# A nanobody against a Monosporascus RanBP2-type domain protein

The starting design is a 118-residue nanobody directed at a RanBP2-type domain-containing protein from an unclassified Monosporascus; the target sequence may be just one domain. All structures are computed, and every change in binding reflects how a structure prediction model rates the interface, not a measurement.

Target: MAEEPIRNATKHWACMGPVGDSRCQAGNDIADVRCRKCQKERGEGDEALANDAYGHKIGTFKTRDTVEYDYTAAGNQVNGGPQANGT

Starting nanobody: QVQLVETGGGLVQPGGSLKLSCAASGSISNILLMGWYRQAPGKQRELVATMYSDGGTTSEDSVKGRFTISRDNAKNTVYLQMNSLKPEDTAVYYCNAYRGGYDPRAYWGQGTQVTVSS

This is the structural model for those sequences.
Amino acid sequence: MAEEPIRNATKHWACMGPVGDSRCQAGNDIADVRCRKCQKERGEGDEALANDAYGHKIGTFKTRDTVEYDYTAAGNQVNGGPQANGT
Amino acid sequence: QVQLVETGGGLVQPGGSLKLSCAASGSISNILLMGWYRQAPGKQRELVATMYSDGGTTSEDSVKGRFTISRDNAKNTVYLQMNSLKPEDTAVYYCNAYRGGYDPRAYWGQGTQVTVSS
């Protein structure tokens, strides 16, 4: 469990803050620290998303500016497109 | 699950325009992120433009002012309007969707070729 600064590969984040009885789930540009939908500041539990060749969840935020990276889902690509890892 | 199909690619002269379409199965209003990527031969796929779930958009610096992403929810379709095309825009263009929640998978279309050549 090692958190680290946001890597360059992280292009977006998904807000997982509460909205009523559910989660916000809005996608946001990594440069924006407040969610475009609910205005919550990015923080623990929000999802780090790669938007280069892999385009999916690669970790979970521990603070506004740190992420615990976990690439176990990074290879999951669906629908007949090219391989996620650069082809 | 989501299936994506790109159309609208072709051969165009520098300075020309094309509009790409990405037709999705199911409602695109439930998708966290949709985007257009492109991949030139021998290069990594790169992000071009992003559509957020609230309808907001961004375009990457290499195409800003020239490319615009938009959507038509009634047709379940996302578009990429490409203007002032340059030879360096030549690539296969892919539509991508990320649904989120407990679906961590990236969904890709098969791509559509855009060639900008005199």

Numbering is sequential along each chain, with no antibody scheme. CDR1 and CDR2 lie over target His12, Gln25, Gly27 and Arg36. CDR3 reaches target Glu47, Leu49 and His56 and runs alongside Val78, while framework residues meet target Asn51 and the tail. Each round alters the template, the best nanobody so far.

## 1. Thr50Asn, Thr57Asn, Gly101Ser

Thr50 hydrogen-bonds to target His12, Thr57 has no stable partner, and Gly101 grazes target Gln25 and Glu47. The variant is predicted to bind worse. The model cannot place it reliably, so the cause is unclear.

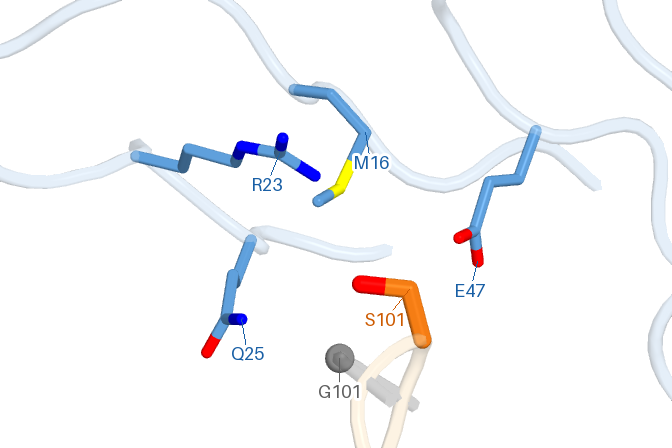
Gly101Ser near target Gln25 and Glu47, with the old residue gray, the new one orange and the target blue. Only one of the repeated predictions is pictured each time, with dashes for its possible hydrogen bonds; the description keeps to bonds found in a majority of the models.

## 2. Leu33Val, Gly56Arg, Tyr98Glu

Leu33 rests on target His12, Gly27 and Leu49, and Gly56 skims Arg36. Tyr98 hydrogen-bonds to target Glu47 and contacts Leu49, His56 and Lys57. These substitutions are expected to reduce affinity. The pose is uncertain, but repulsion is plausible: Glu98 could face target Glu47, and Arg56 target Arg36.

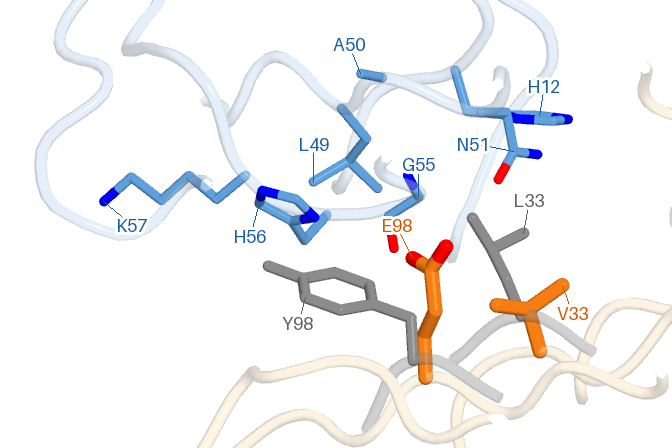
Tyr98Glu and Leu33Val, overlaid on the template's pose, near target His12, Leu49 and His56.

## 3. Tyr52Phe, Arg105Glu

Tyr52 lies against target His12, Gly27, Asn28 and Arg36, and Arg105 against Asn76 and Val78. The predicted effect is negative. With no dependable structure, the lost hydroxyl and the reversed charge both remain suspects.

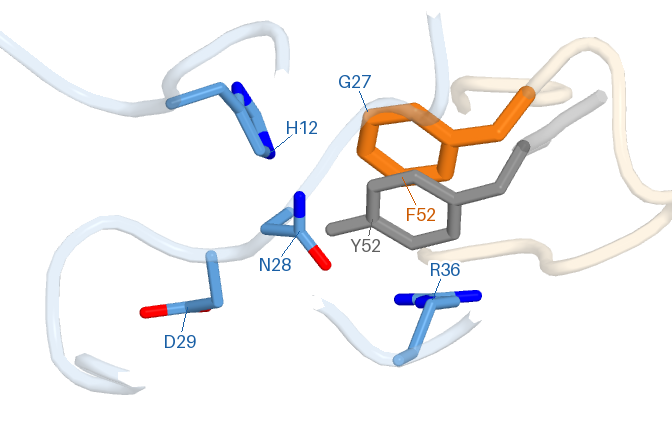
Tyr52Phe beside target His12, Gly27 and Arg36.

## 4. Leu33Asn, Tyr107Val

Leu33 covers target Leu49 and its neighbours, and Tyr107 leans on target Val78. This variant is expected to be a weaker binder, and its placement is unresolved. A polar amide may be a poor partner for leucine, though the smaller residue at 107 could also matter.

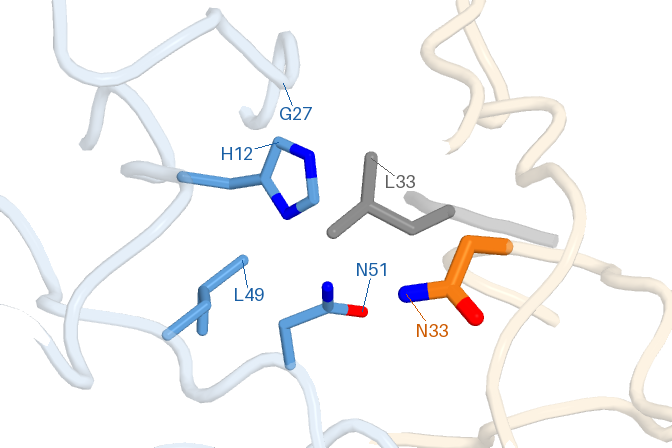
Leu33Asn near target His12, Gly27 and Leu49.

## 5. Arg105Gly, Ala106Ser

Arg105 touches target Asn76 and Val78, and Ala106 forms a backbone hydrogen bond with Val78. The pair is predicted to be neutral, so the template stays.

The nanobody shifts: Gly105 has no steady partner, and Ser106 bonds to the backbone of target Tyr54. Other contacts with target Gln77, Val78 and Pro82 disappear, suggesting that this grip on the tail is replaceable.

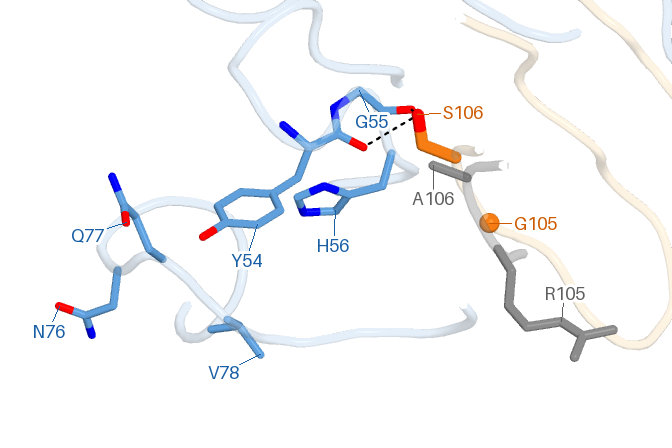
Ala106Ser and Arg105Gly near target Tyr54, Asn76 and Val78.

## 6. Tyr52Asn, Asn96His, Tyr107Glu

Tyr52 sits by target His12 and Gly27, Asn96 has no regular contact, and Tyr107 meets target Val78. The combination is predicted to be deleterious. No clear pose emerges; removing two aromatic rings may leave too little surface to bury.

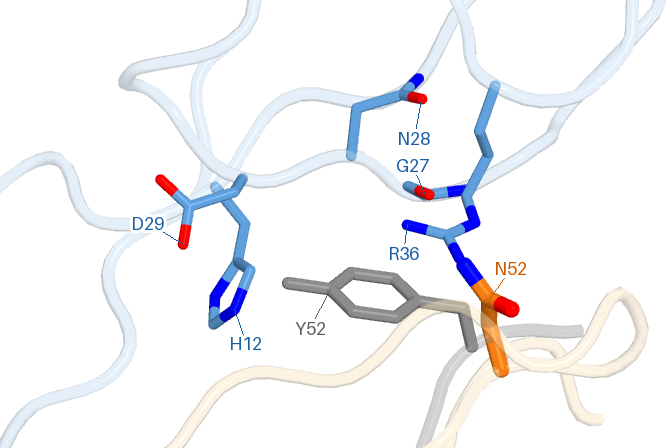
Tyr52Asn, overlaid on the template's pose, near target His12, Gly27 and Arg36.

## 7. Leu33Phe, Pro104Ile, Tyr107Gln

Leu33 contacts target His12, Gly27 and Leu49, Pro104 touches Ala73, and Tyr107 touches Val78. The result is predicted to bind worse. Its docking is doubtful, leaving crowding at 33, a looser CDR3 and the lost tyrosine as possible causes.

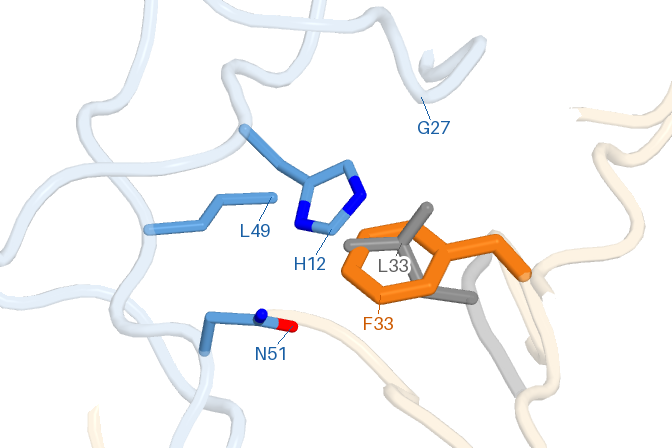
Leu33Phe among target His12, Gly27 and Leu49.

## 8. Thr50Gly, Ala106Gly, Tyr107Asn

Thr50 bonds to target His12, while Ala106 and Tyr107 hold target Val78. Trimming all three is expected to reduce affinity. The model settles on no arrangement, perhaps because glycines both remove packing and add flexibility.

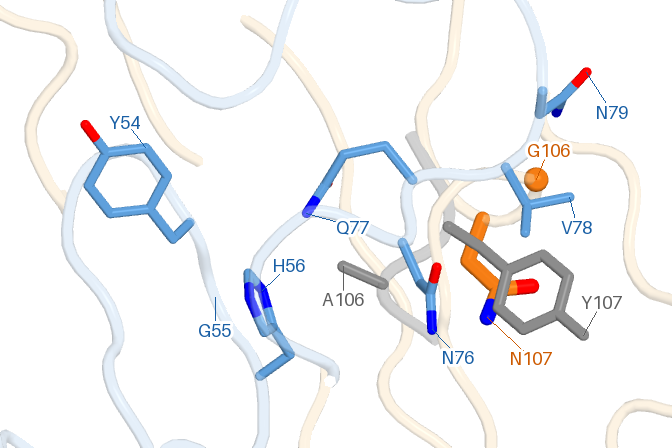
Ala106Gly and Tyr107Asn, overlaid on the template's pose, near target Gln77 and Val78.

## 9. Gly56Trp

Gly56, in CDR2, only brushes target Arg36. Tryptophan here is predicted to bind far better, and the variant becomes the template.

Trp56 spreads across target His12, Gly27, Asn28 and Arg36. Its broad ring probably covers surface that glycine leaves bare, and aromatic rings pair well with histidine and arginine. The pose shifts too: Leu32 gains target Ala14, Tyr52 gains Leu49 and Asp54 gains Ala26, while Leu33 leaves target His12 and Tyr37 leaves Asn51. As the only substitution, Trp56 earns the credit.

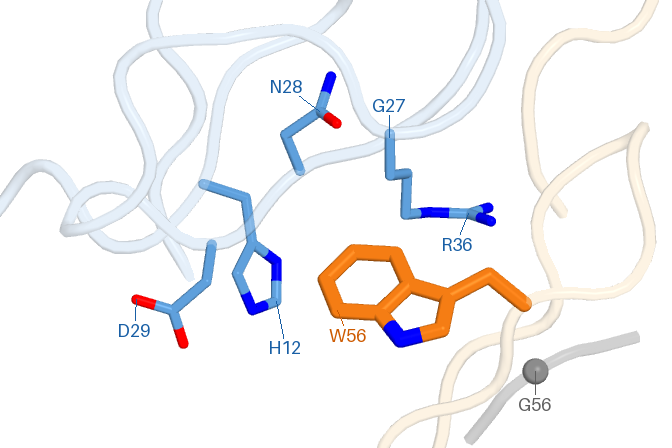
Gly56Trp with target His12, Gly27, Asn28 and Arg36.

## 10. Thr50Arg, Tyr52Asn

Thr50 now lacks a steady partner, whereas Tyr52 hydrogen-bonds to target His12 and rests on Gly27 and Leu49. The predicted effect is strongly negative. The pose is unreliable, but asparagine probably cannot match the tyrosine's reach, and a long arginine may not fit at 50.

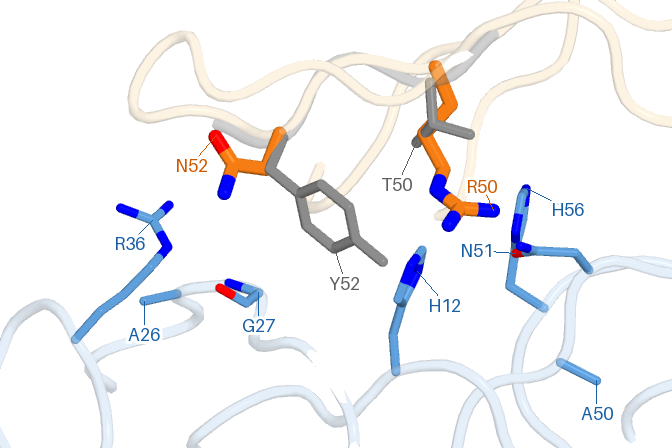
Tyr52Asn and Thr50Arg, overlaid on the template's pose, near target His12, Gly27 and Asn51.

## 11. Ala106Gln, Tyr107Val

Ala106 pairs its backbone with target Asn76 and Val78, and Tyr107 lies on Val78. The variant is expected to be a weaker binder.

In a shifted pose, Gln106 bonds to the backbone of target Tyr54 and His56, and Tyr37 to that of Gly55. Val107 has no stable contact, and Pro104 and Arg105 lose theirs. The new bonds apparently do not repay these losses.

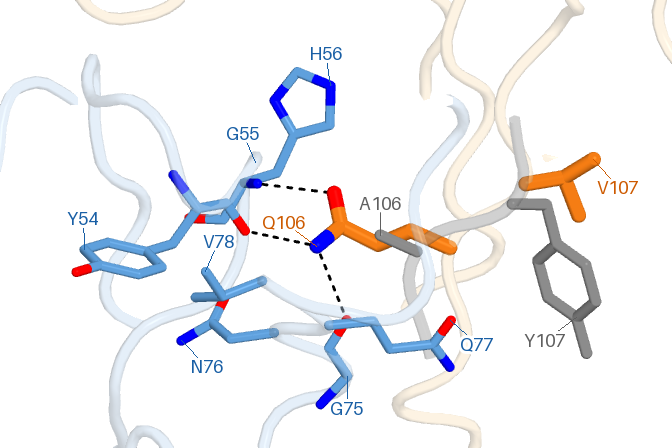
Ala106Gln and Tyr107Val near target Tyr54, His56 and Val78.

## 12. Asp54Asn, Gly101His, Arg105Ala

Asp54 touches target Ala26 and forms a salt bridge with Arg36. Gly101's backbone bonds to target Glu47, and Arg105 contacts Asn76 and Val78. Together, the substitutions are predicted to be strongly deleterious. No trustworthy pose shows why, and none can be blamed individually.

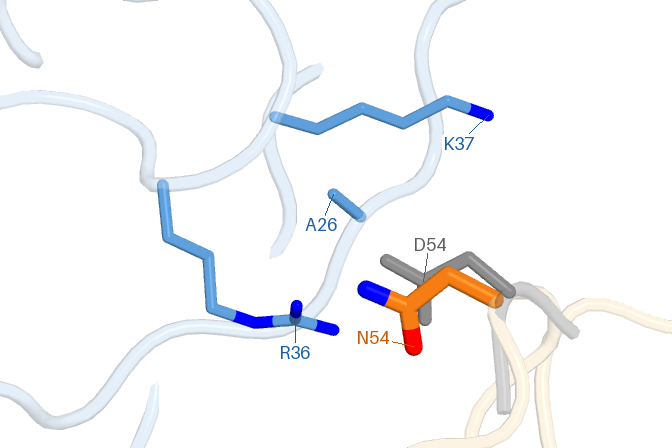
Asp54Asn, overlaid on the template's pose, near target Ala26, Arg36 and Lys37.

## 13. Arg105His, Tyr107Asn

Both original residues lie against target Val78, and Arg105 also meets Asn76. This pair is predicted to bind much worse, with an uncertain placement. Every variant replacing Tyr107 has lost ground, hinting that its ring matters, although it never changes alone.

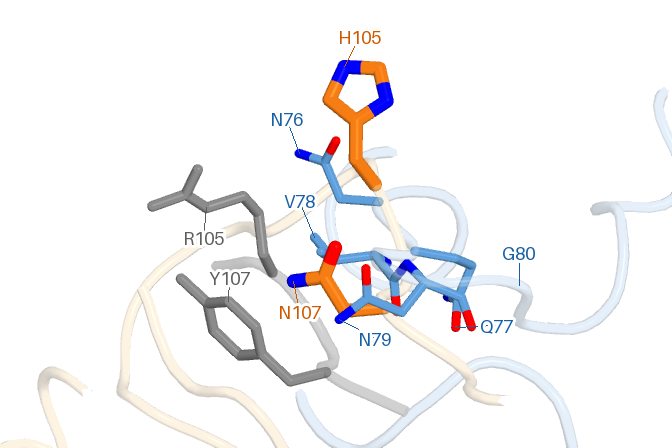
Arg105His and Tyr107Asn, overlaid on the template's pose, near target Asn76 and Val78.

## 14. Asp54Asn, Thr58Val, Arg105Ala

Asp54 makes the salt bridge to target Arg36, Thr58 touches target His12, and Arg105 lies along the tail. The set is expected to enhance affinity, and all three enter the template.

Asn54 trades the salt bridge for a bond to the backbone of target Gly27, and Val58 stays on His12. Ala105 has no steady contact, and Pro104 leaves target Ala73. Meanwhile, Asn30, Ser53 and Arg99 gain hydrogen bonds with target Gln25, which may outweigh the losses. Since round 12 shares two of these substitutions, their effect seems to depend on what accompanies them.

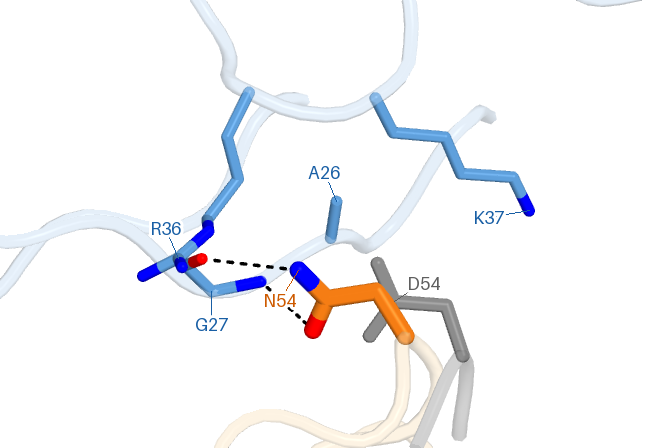
Asp54Asn beside target Ala26, Gly27 and Arg36.

## 15. Thr50Ile, Gly101His

Thr50 now hydrogen-bonds to target Asn51, and Gly101's backbone to target Arg23, Gln25 and Glu47. The pair is predicted to be beneficial, and both are carried forward.

Ile50 rests against target Asn51, which loses Leu47 but gains hydrogen bonds from Tyr37 and Tyr52. His101 contacts target Met16, bonds to Arg23 and keeps the backbone bond to Gln25. Added packing at either site could explain the gain. The template now holds every substitution from round 12, so that result was no verdict on them individually.

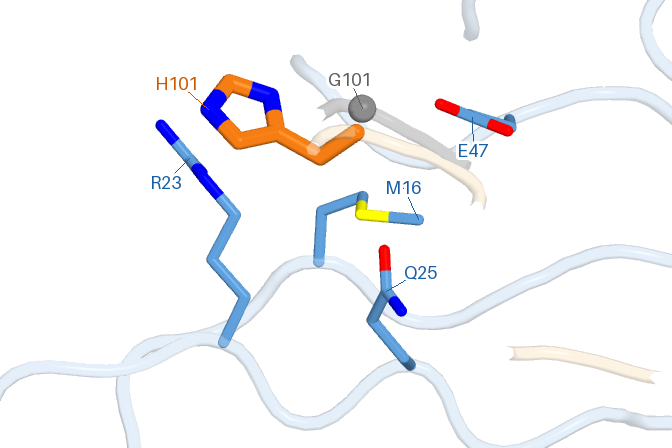
Gly101His with target Met16, Arg23 and Gln25.

## 16. Gly100Arg

Gly100 makes only glancing contact with target Gln25 and Glu47. Arginine is expected to reduce affinity sharply. The model finds no convincing pose; a long, positive side chain may crowd this spot or repel target Arg23, or the loop may need glycine's flexibility.

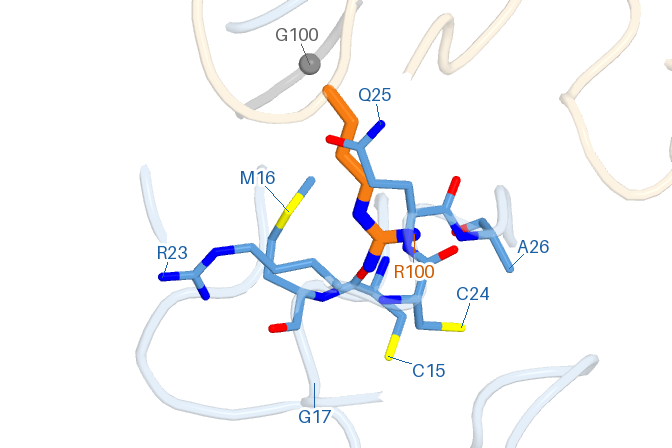
Gly100Arg, overlaid on the template's pose, near target Met16, Arg23 and Gln25.

## 17. Gly100His, Tyr102Thr, Ala106Asn

Gly100 grazes target Gln25 and Glu47. Tyr102 bonds to the backbone of target Arg23 and lies on Gln25, while Ala106 skims His56 and Gln77. The predicted effect is negative.

His100 reaches target Met16 and Glu47, and Asn106 pairs with the backbone of Asn76 and Val78. However, Thr102 has no steady contact, Asn30 and Arg99 release target Gln25, and His101 leaves Met16. Loosening the hold around Gln25 probably costs more than the additions return.

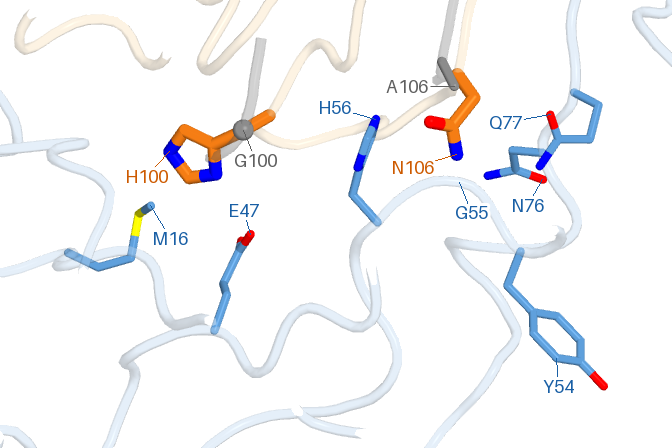
Ala106Asn and Gly100His near target Met16, Glu47, Asn76 and Gln77.

## What this target wants

The best design is the template from round 15, carrying Thr50Ile, Asp54Asn, Gly56Trp, Thr58Val, Gly101His and Arg105Ala. It is predicted to bind far better than the start, with a confidently modelled interface.

Final nanobody: QVQLVETGGGLVQPGGSLKLSCAASGSISNILLMGWYRQAPGKQRELVAIMYSNGWTVSEDSVKGRFTISRDNAKNTVYLQMNSLKPEDTAVYYCNAYRGHYDPAAYWGQGTQVTVSS

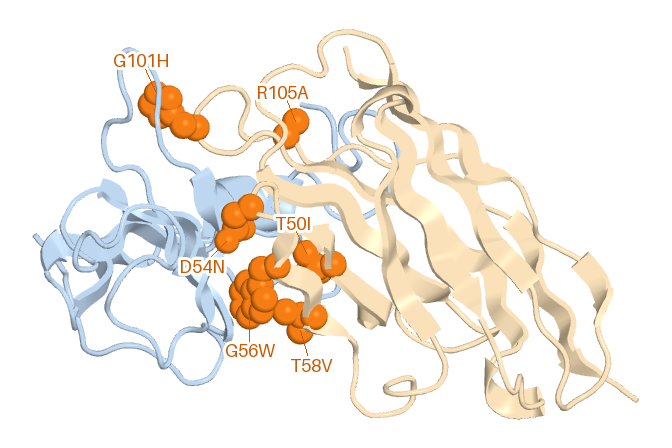
The final complex, with the target pale blue, the nanobody pale orange and the changed side chains as orange spheres.

Above all, the predictions favor a large aromatic at nanobody position 56, covering target His12, Gly27 to Asp29 and Arg36. Beside it they favor Tyr52, whose ring packs while its hydroxyl can hydrogen-bond, with neutral Asn54 and hydrophobic Ile50 and Val58, though those three are supported only in combinations.

Target Gln25 anchors a hydrogen-bond network involving nanobody residues 30, 53, 99 and 101, largely through backbone atoms. His101 and Tyr102 extend the contact to target Arg23, while Tyr98 bonds to target Glu47 and joins Leu33, Tyr37 and Asn96 around target His56. Arg105's contact with the tail appears dispensable.

The predictions argue most directly against arginine at 100. More tentatively, they discourage replacing Leu33, Tyr52, Tyr98, Tyr102 or Tyr107, and gaining contacts along the target's tail at the expense of those around Gln25.